Q: The target is S-adenosylmethionine decarboxylase proenzyme from Gammaproteobacteria.

Target sequence: MIDVKTSQSYQEPQTTESSLAQSDTAGRHFIVDFWGAHYLENVDVLEQALTDAASVAGAVLLHIHLHKFTQGGGVTGVALLAESHISVHTWPERDYAAFDVFMCGDAKPQDAVALLERVFKPTKTKISEILRGKE

Starting minibinder, the initial reference: QPNLSPREREERGYDILLAALLRKIMEEEDPEEVLEAFMLRREVQKEDPRRKYMGPGYYNANPRVVYSEEEVEEGAEYLPPELRRKVLEVLSQ

Folding the sequences together gives this model.
Amino acid sequence: MIDVKTSQSYQEPQTTESSLAQSDTAGRHFIVDFWGAHYLENVDVLEQALTDAASVAGAVLLHIHLHKFTQGGGVTGVALLAESHISVHTWPERDYAAFDVFMCGDAKPQDAVALLERVFKPTKTKISEILRGKE
Amino acid sequence: QPNLSPREREERGYDILLAALLRKIMEEEDPEEVLEAFMLRREVQKEDPRRKYMGPGYYNANPRVVYSEEEVEEGAEYLPPELRRKVLEVLSQ
């Protein structure tokens, strides 16, 4: 076995339910905060990142829309998926981005979160997983 | 499938390239090479004939499938020469 040491910018979600079986849920919703992140004014990078995040998670991208605010403002946007959505809002003046990664079915939203971390290279992350539709 | 039409063969070629680049993004340790693979994936998508009529969802290439070097090289033949060279360089070890 080869001992490979990789960056640990992404960690398993901190909820107790994420470490157990997810029976009886409609979907998994990751609330993602990135500080010290890069490319937060670049609408082309953001669009491609949402597209690739859907692909790596095994989700089907239906539509994507991003809006860039003027004069060095941030970007807000959403990728609509057959499995739900990924959304983003950036604050370039704070080097901060907020993502929502919500997916149902056999999709793997944790892989989308990992791709986003690899693209935007935050120096600090906070990731919370919420199980949706569990009574 | 061994009996793919020319169109299906081209589409599979693009699927292979897009999956390989996505896998590179997820596995590469050098952040600059991650970004390069990421930006090249965008360029490859612009060349895919399906882009003009299929919408964004058609790019659901599965990054968990590992394609041989030969399969990647065959897919790259559909790209313009300069993009082909860049993609093959990034995907080589």

A: All structures and binding effects here are computed predictions, not experimental measurements.

Q: What does M26A/G57Y do to the binder?

A: It is predicted to bind far worse, with no reliable placement on the target. In the reference, M26 in helix 1 rests against the target's V56, A114, L115 and R118, while loop residue G57 makes a backbone hydrogen bond with target L61. Alanine would leave much of that greasy patch uncovered, though the tyrosine may share the blame.

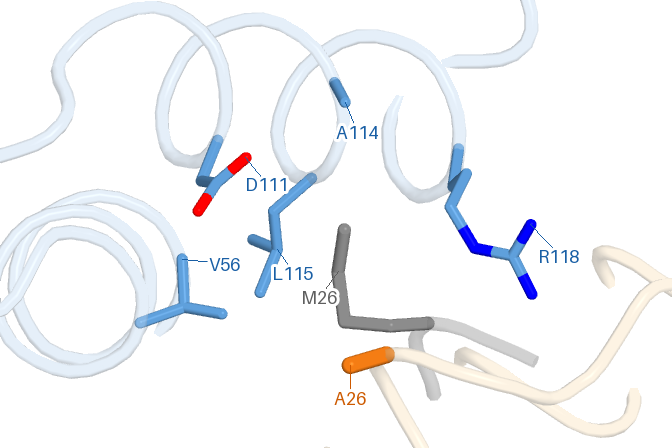
M26A beside target V56, A114, L115 and R118, with the old side chain gray, the new one orange and target residues blue. Each close-up shows one of several predicted models, with close polar atoms joined by dashes; only those that persist from model to model count as bonds in the text.

Q: How does R41L/A61H fare?

A: This pair is predicted to weaken binding greatly. R41 in helix 2 forms a salt bridge with target D52, which uncharged leucine only grazes. Loop position 61 hardly reaches target S55 as either alanine or histidine, so the lost charge pair is the likelier cause.

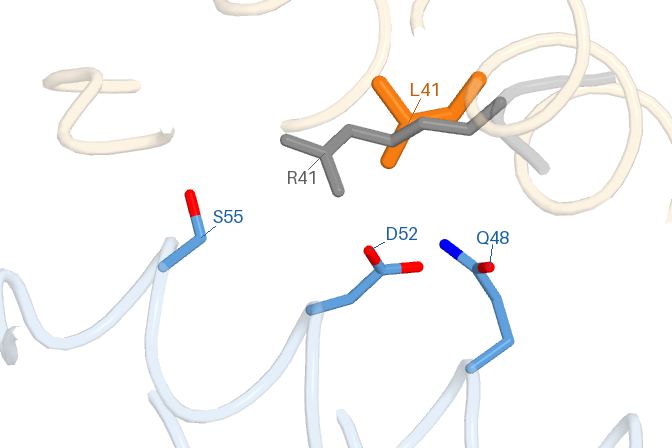
R41L with target Q48, D52 and S55.

Q: What about L22E/E28M/R64E?

A: The candidate is predicted to be strongly deleterious, and its position is uncertain. L22 in helix 1 lies against target D52, S55 and V56. In the loops, E28 bonds through its backbone to target R118, and R64 pairs with target D111. Glutamates at 22 and 64 would each face an aspartate, so repulsion is plausible.

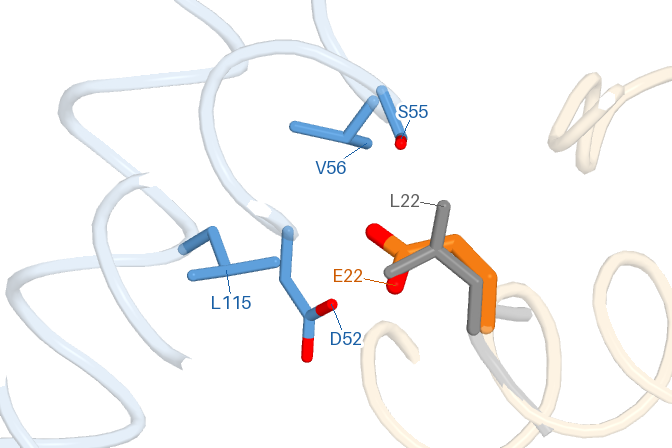
L22E, overlaid on the reference pose, with target D52, S55, V56 and L115.

Q: And L22Y/L35A/R64K?

A: It is predicted to bind much worse, again without a dependable pose. Tyrosine may be too bulky for the site L22 occupies, and alanine would shorten helix 2's reach from L35 to target Y39. Lysine keeps the charge at 64.

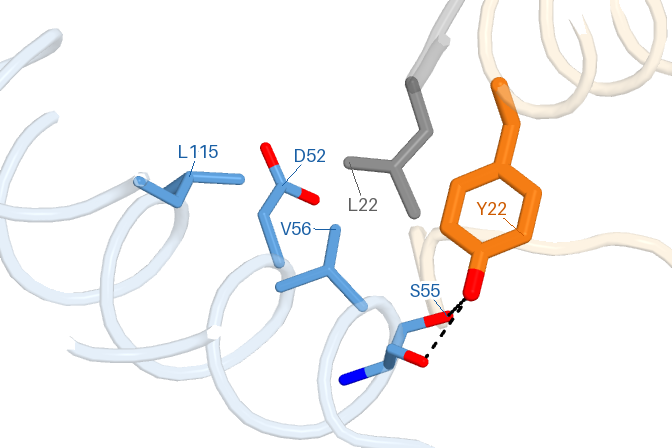
L22Y with target D52, S55, V56 and L115.

Q: What happens with E28S/A61N/R64Y?

A: These loop mutations are predicted to improve binding, and the candidate becomes the reference. S28 keeps the backbone bond to target R118, and N61 gains a backbone hydrogen bond with target S55. Y64 hydrogen-bonds to target D111 in place of the salt bridge, removing a positive charge that sat close to target K108. That relief may help, but no mutation is tested alone.

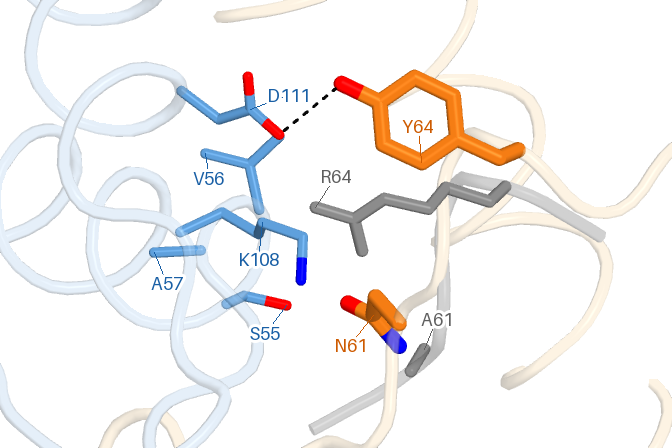
R64Y and A61N with target S55, V56, K108 and D111.

Q: How does Q45I/V72I compare?

A: It is predicted to impair binding. The binder's Q45, in helix 2, hydrogen-bonds to target Q48, whereas isoleucine has no polar group to offer and scarcely meets it. Position 72 in helix 4 makes no lasting target contact either way, which points toward the lost bond.

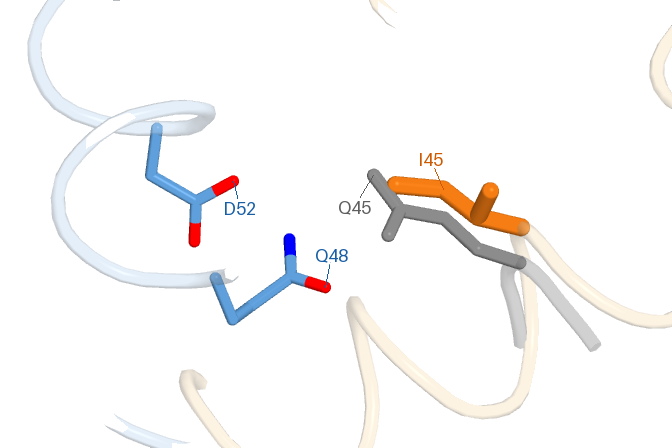
Q45I with target Q48 and D52.

Q: What comes of M39Q/Q45L/N61R?

A: The candidate is predicted to bind worse. Leucine also gives up the bond to target Q48, R61 loses the one to target S55, and Q39 in helix 2 drops methionine's faint contact with target V45. The binder's Y64 shifts from target D111 to the backbone of V56. Some new loop packing apparently fails to compensate.

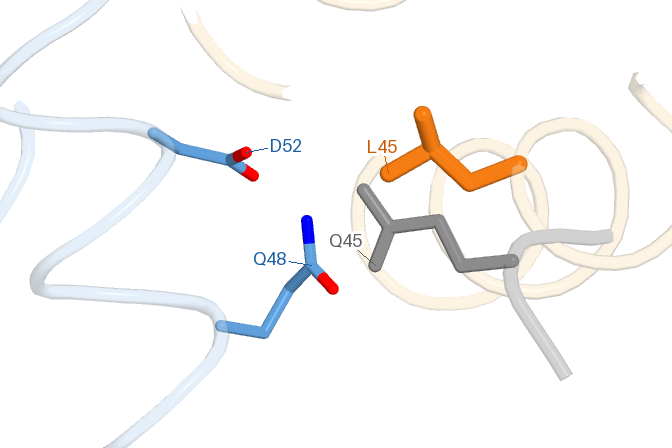
Q45L with target Q48 and D52.

Q: What is the effect of I25V/F38Y/P56V?

A: They are predicted to be highly deleterious, leaving no trustworthy pose. In the reference, I25 in helix 1 meets target L115, loop residue P56 meets target L61, and F38 in helix 2 nestles among target V45, Q48, A49 and V119. An added hydroxyl may fit poorly in that largely nonpolar site, though either valine could contribute.

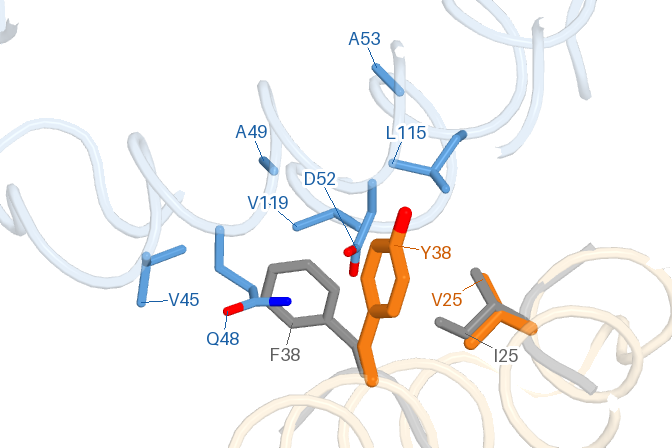
F38Y and I25V, overlaid on the reference pose, with target V45, A49, L115 and V119.

Q: And F38M/R41Y?

A: This is predicted to weaken binding severely, and the binder has no well-defined placement. Methionine is hydrophobic but more flexible than phenylalanine, and tyrosine cannot form the salt bridge to target D52. With both changed, methionine's own effect is unclear.

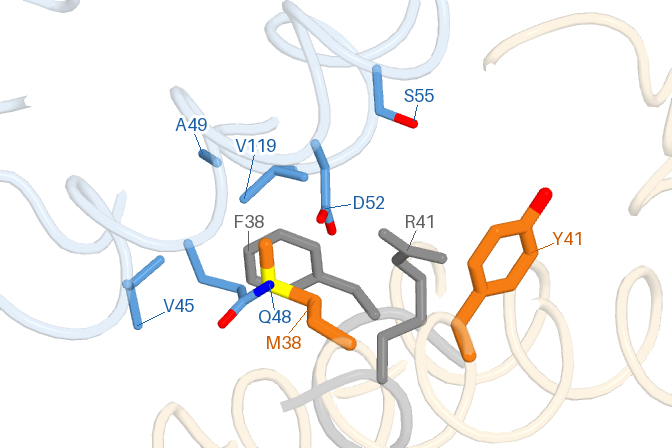
F38M and R41Y with target V45, Q48, A49, D52 and V119.

Q: What does L22I/L35I/G57W do?

A: It is predicted to be neutral, so the reference stays. I22 keeps target V56 and trades S55 for L115. I35 keeps target Y39 and adds V119 and K121. W57 reaches target H63 and I64, where glycine only skimmed L61. Extra contacts bring no evident gain, but this loop position can evidently accommodate bulk.

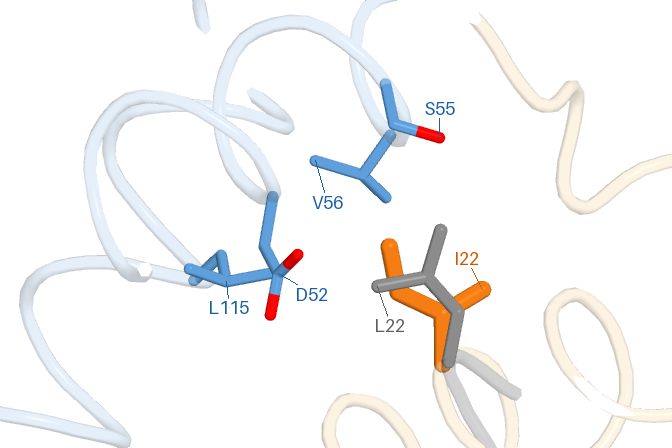
L22I with target D52, S55, V56 and L115.

Q: How about F38R/R42K/G57V?

A: The candidate is predicted to bind far worse, with no credible pose. Arginine at 38 would push a charge between target V45 and V119, a likely penalty. Lysine keeps the charge with which R42, in helix 2, pairs with target D44, while valine restricts the loop at 57.

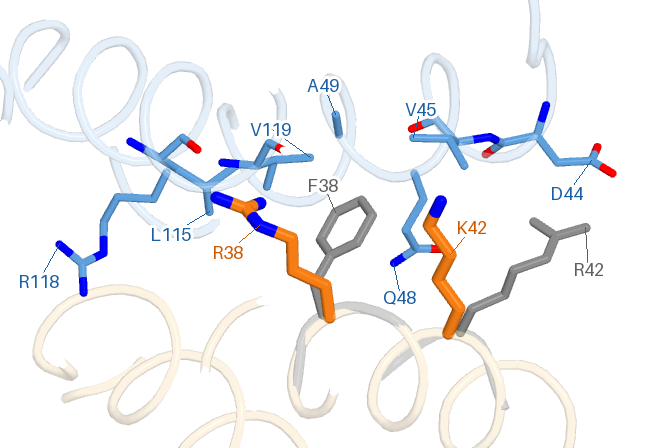
F38R and R42K, overlaid on the reference pose, with target D44, V45, A49 and V119.

Q: What follows from L22F/E29W/L35F?

A: These are predicted to impair binding greatly. F22 meets target V56 and L115, F35 meets target Y39 and V45, and loop residue W29 loses glutamate's slight touch on target R118. Despite gains elsewhere, the binder's I25, M26 and R41 lose their packing on target L115, V56 and D52, respectively. The larger rings may be crowding out their neighbors.

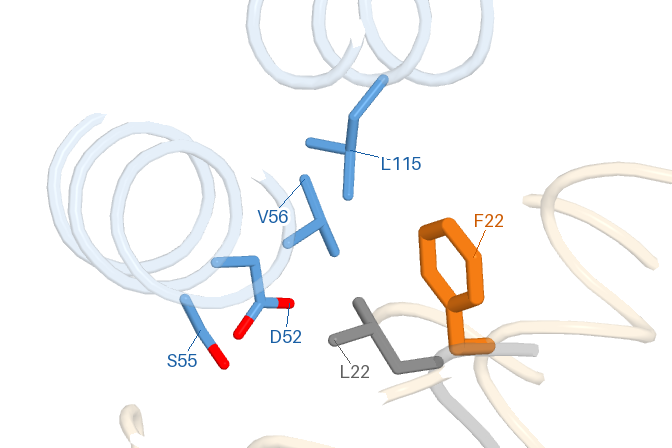
L22F with target D52, S55, V56 and L115.

Q: And F38L/G57P?

A: The pair is predicted to strengthen binding and is carried forward as the new reference. L38 keeps target V45, Q48 and V119, exchanging A49 for D52. P57 settles against target V60 and L61. The binder's M26, P31 and V34 gain packing on target R118, K121 and V119, respectively, although N61 loses its bond to S55. Leucine may seat the helices more closely and proline may steady the loop, but their shares cannot be separated.

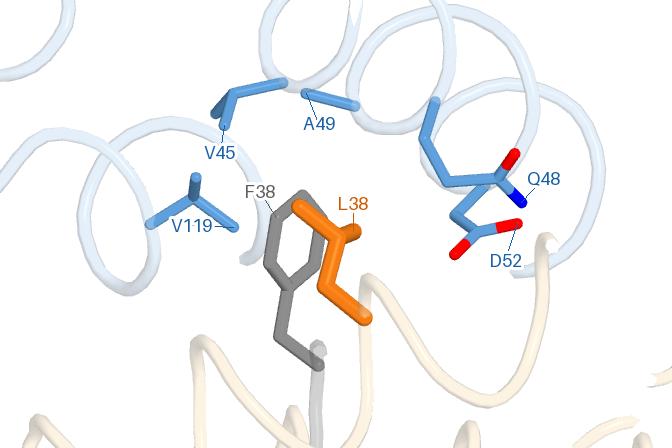
F38L with target V45, Q48, A49, D52 and V119.

Q: What about V34I/R42K/Y64K?

A: It is predicted to bind about equally well, and is not kept. I34 in helix 2 covers target R118 and V119 as valine does. K42 retains the salt bridge to target D44 but not arginine's to E47, and K64 lets go of target D111. Those two lost links seem dispensable in this combination.

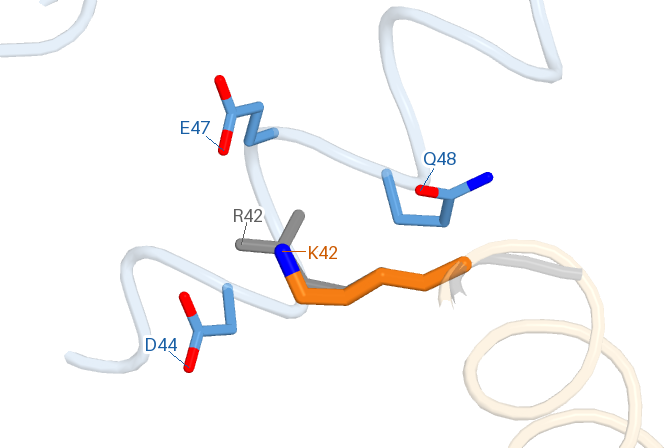
R42K with target D44, E47 and Q48.

Q: How does I25V/E29R/M39S do?

A: It is predicted to be strongly deleterious. V25 keeps isoleucine's contacts, but S39 abandons methionine's packing on target D44 and V45, and R29 makes no stable contact. The binder shifts, and M26 comes away from target A114, L115 and R118. The smaller side chains may no longer hold the helices in position.

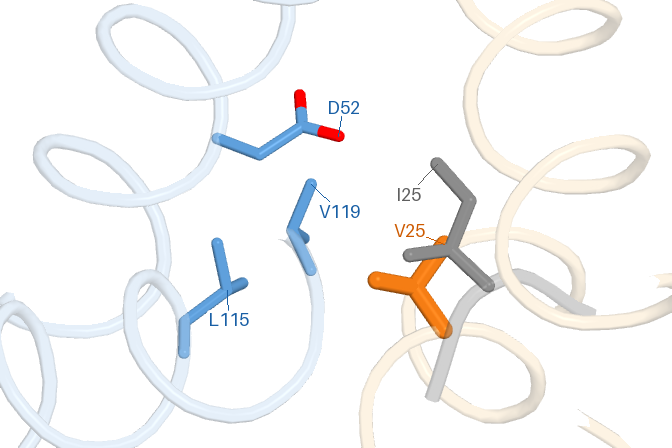
I25V with target D52, L115 and V119.

Q: And P56A/N60G?

A: These loop mutations are predicted to be neutral, leaving the reference in place. A56 only brushes target L61, where proline packs against it, and G60 gives up asparagine's marginal contacts around target S55. Neither original side chain appears essential.

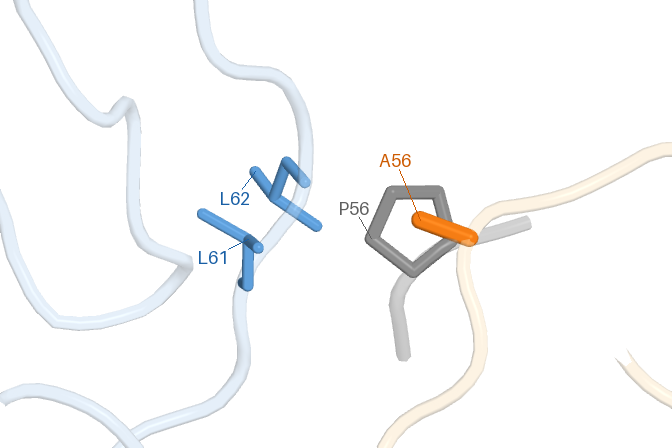
P56A with target L61 and L62.

Q: What does V34M/R41Y give?

A: It is predicted to bind much worse, with no reliable pose. Methionine lengthens the side chain facing target R118 and V119, and tyrosine removes the charge facing target D52. Each candidate that replaces R41 is predicted to suffer badly, suggesting that this salt bridge matters, although other mutations always accompany the change.

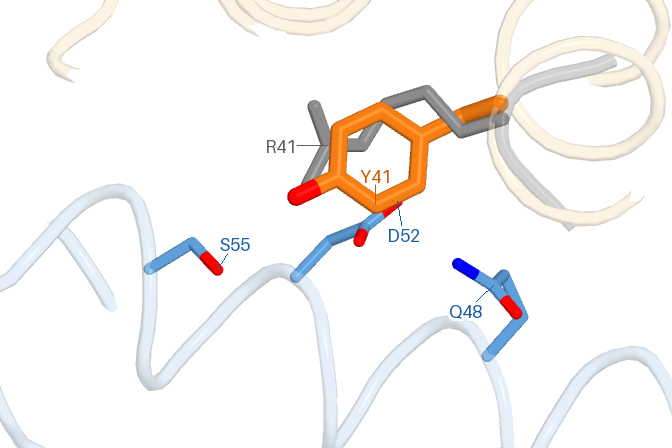
R41Y, overlaid on the reference pose, with target Q48, D52 and S55.

Q: What about E27K/Y59N?

A: The candidate is predicted to leave binding essentially unchanged and is set aside. Position 27 in helix 1 hardly meets target R118 with either charge. In the loop, N59 gains packing and a backbone hydrogen bond at target S55, which tyrosine only grazes. The contacts do not explain why this brings no benefit.

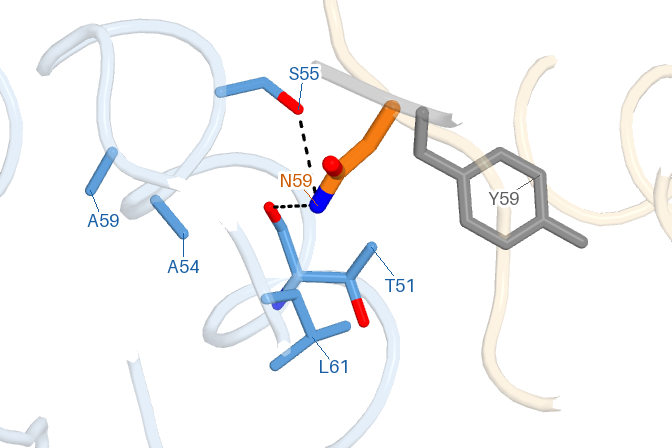
Y59N with target T51, S55, A59 and L61.

Q: And R42P/P56F?

A: This pair is predicted to weaken binding. P42 still touches target Q48 but loses the salt bridges to D44 and E47, and the binder's Q45 loses its hydrogen bond, perhaps because proline disturbs helix 2. F56 does not maintain proline's contact with target L61.

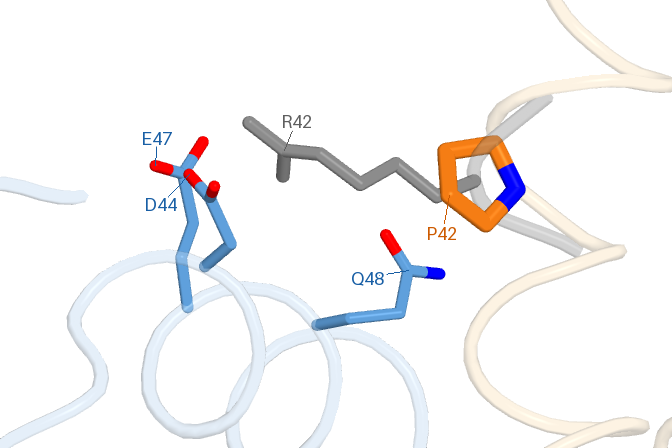
R42P with target D44, E47 and Q48.

Q: Which design is best overall?

A: The one combining E28S/A61N/R64Y with F38L/G57P. It is predicted to bind far better than the start, with a confidently modelled interface.

Its sequence: QPNLSPREREERGYDILLAALLRKIMESEDPEEVLEALMLRREVQKEDPRRKYMGPPYYNNNPYVVYSEEEVEEGAEYLPPELRRKVLEVLSQ

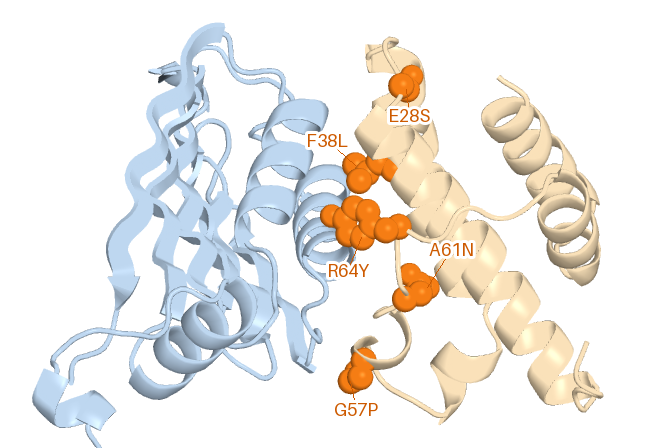
The final complex, with the target pale blue, the binder pale orange and side chains that differ from the start as orange spheres.

Q: What does this target want from a binder?

A: The predictions favor a hydrophobic center on two binder helices. Leucine or isoleucine at 22, I25 and M26 cover the target's V56 and L115 patch, with backbone bonds to R118. Valine or isoleucine at 34, leucine or isoleucine at 35, L38 and M39 cover target Y39, V45 and V119.

Beside that center, they favor R41 against target D52, a positive side chain at 42 against D44, and glutamine at 45 for Q48. The loops are more forgiving, with the best design placing P57 on target V60 and L61, and Y64 by D111.

They disfavor aromatic or acidic residues at 22, tyrosine or arginine at 38, shrinking 25, 26 or 39, proline at 42, and uncharged replacements for R41. Because the mutations come in groups, these preferences for single positions remain inferences.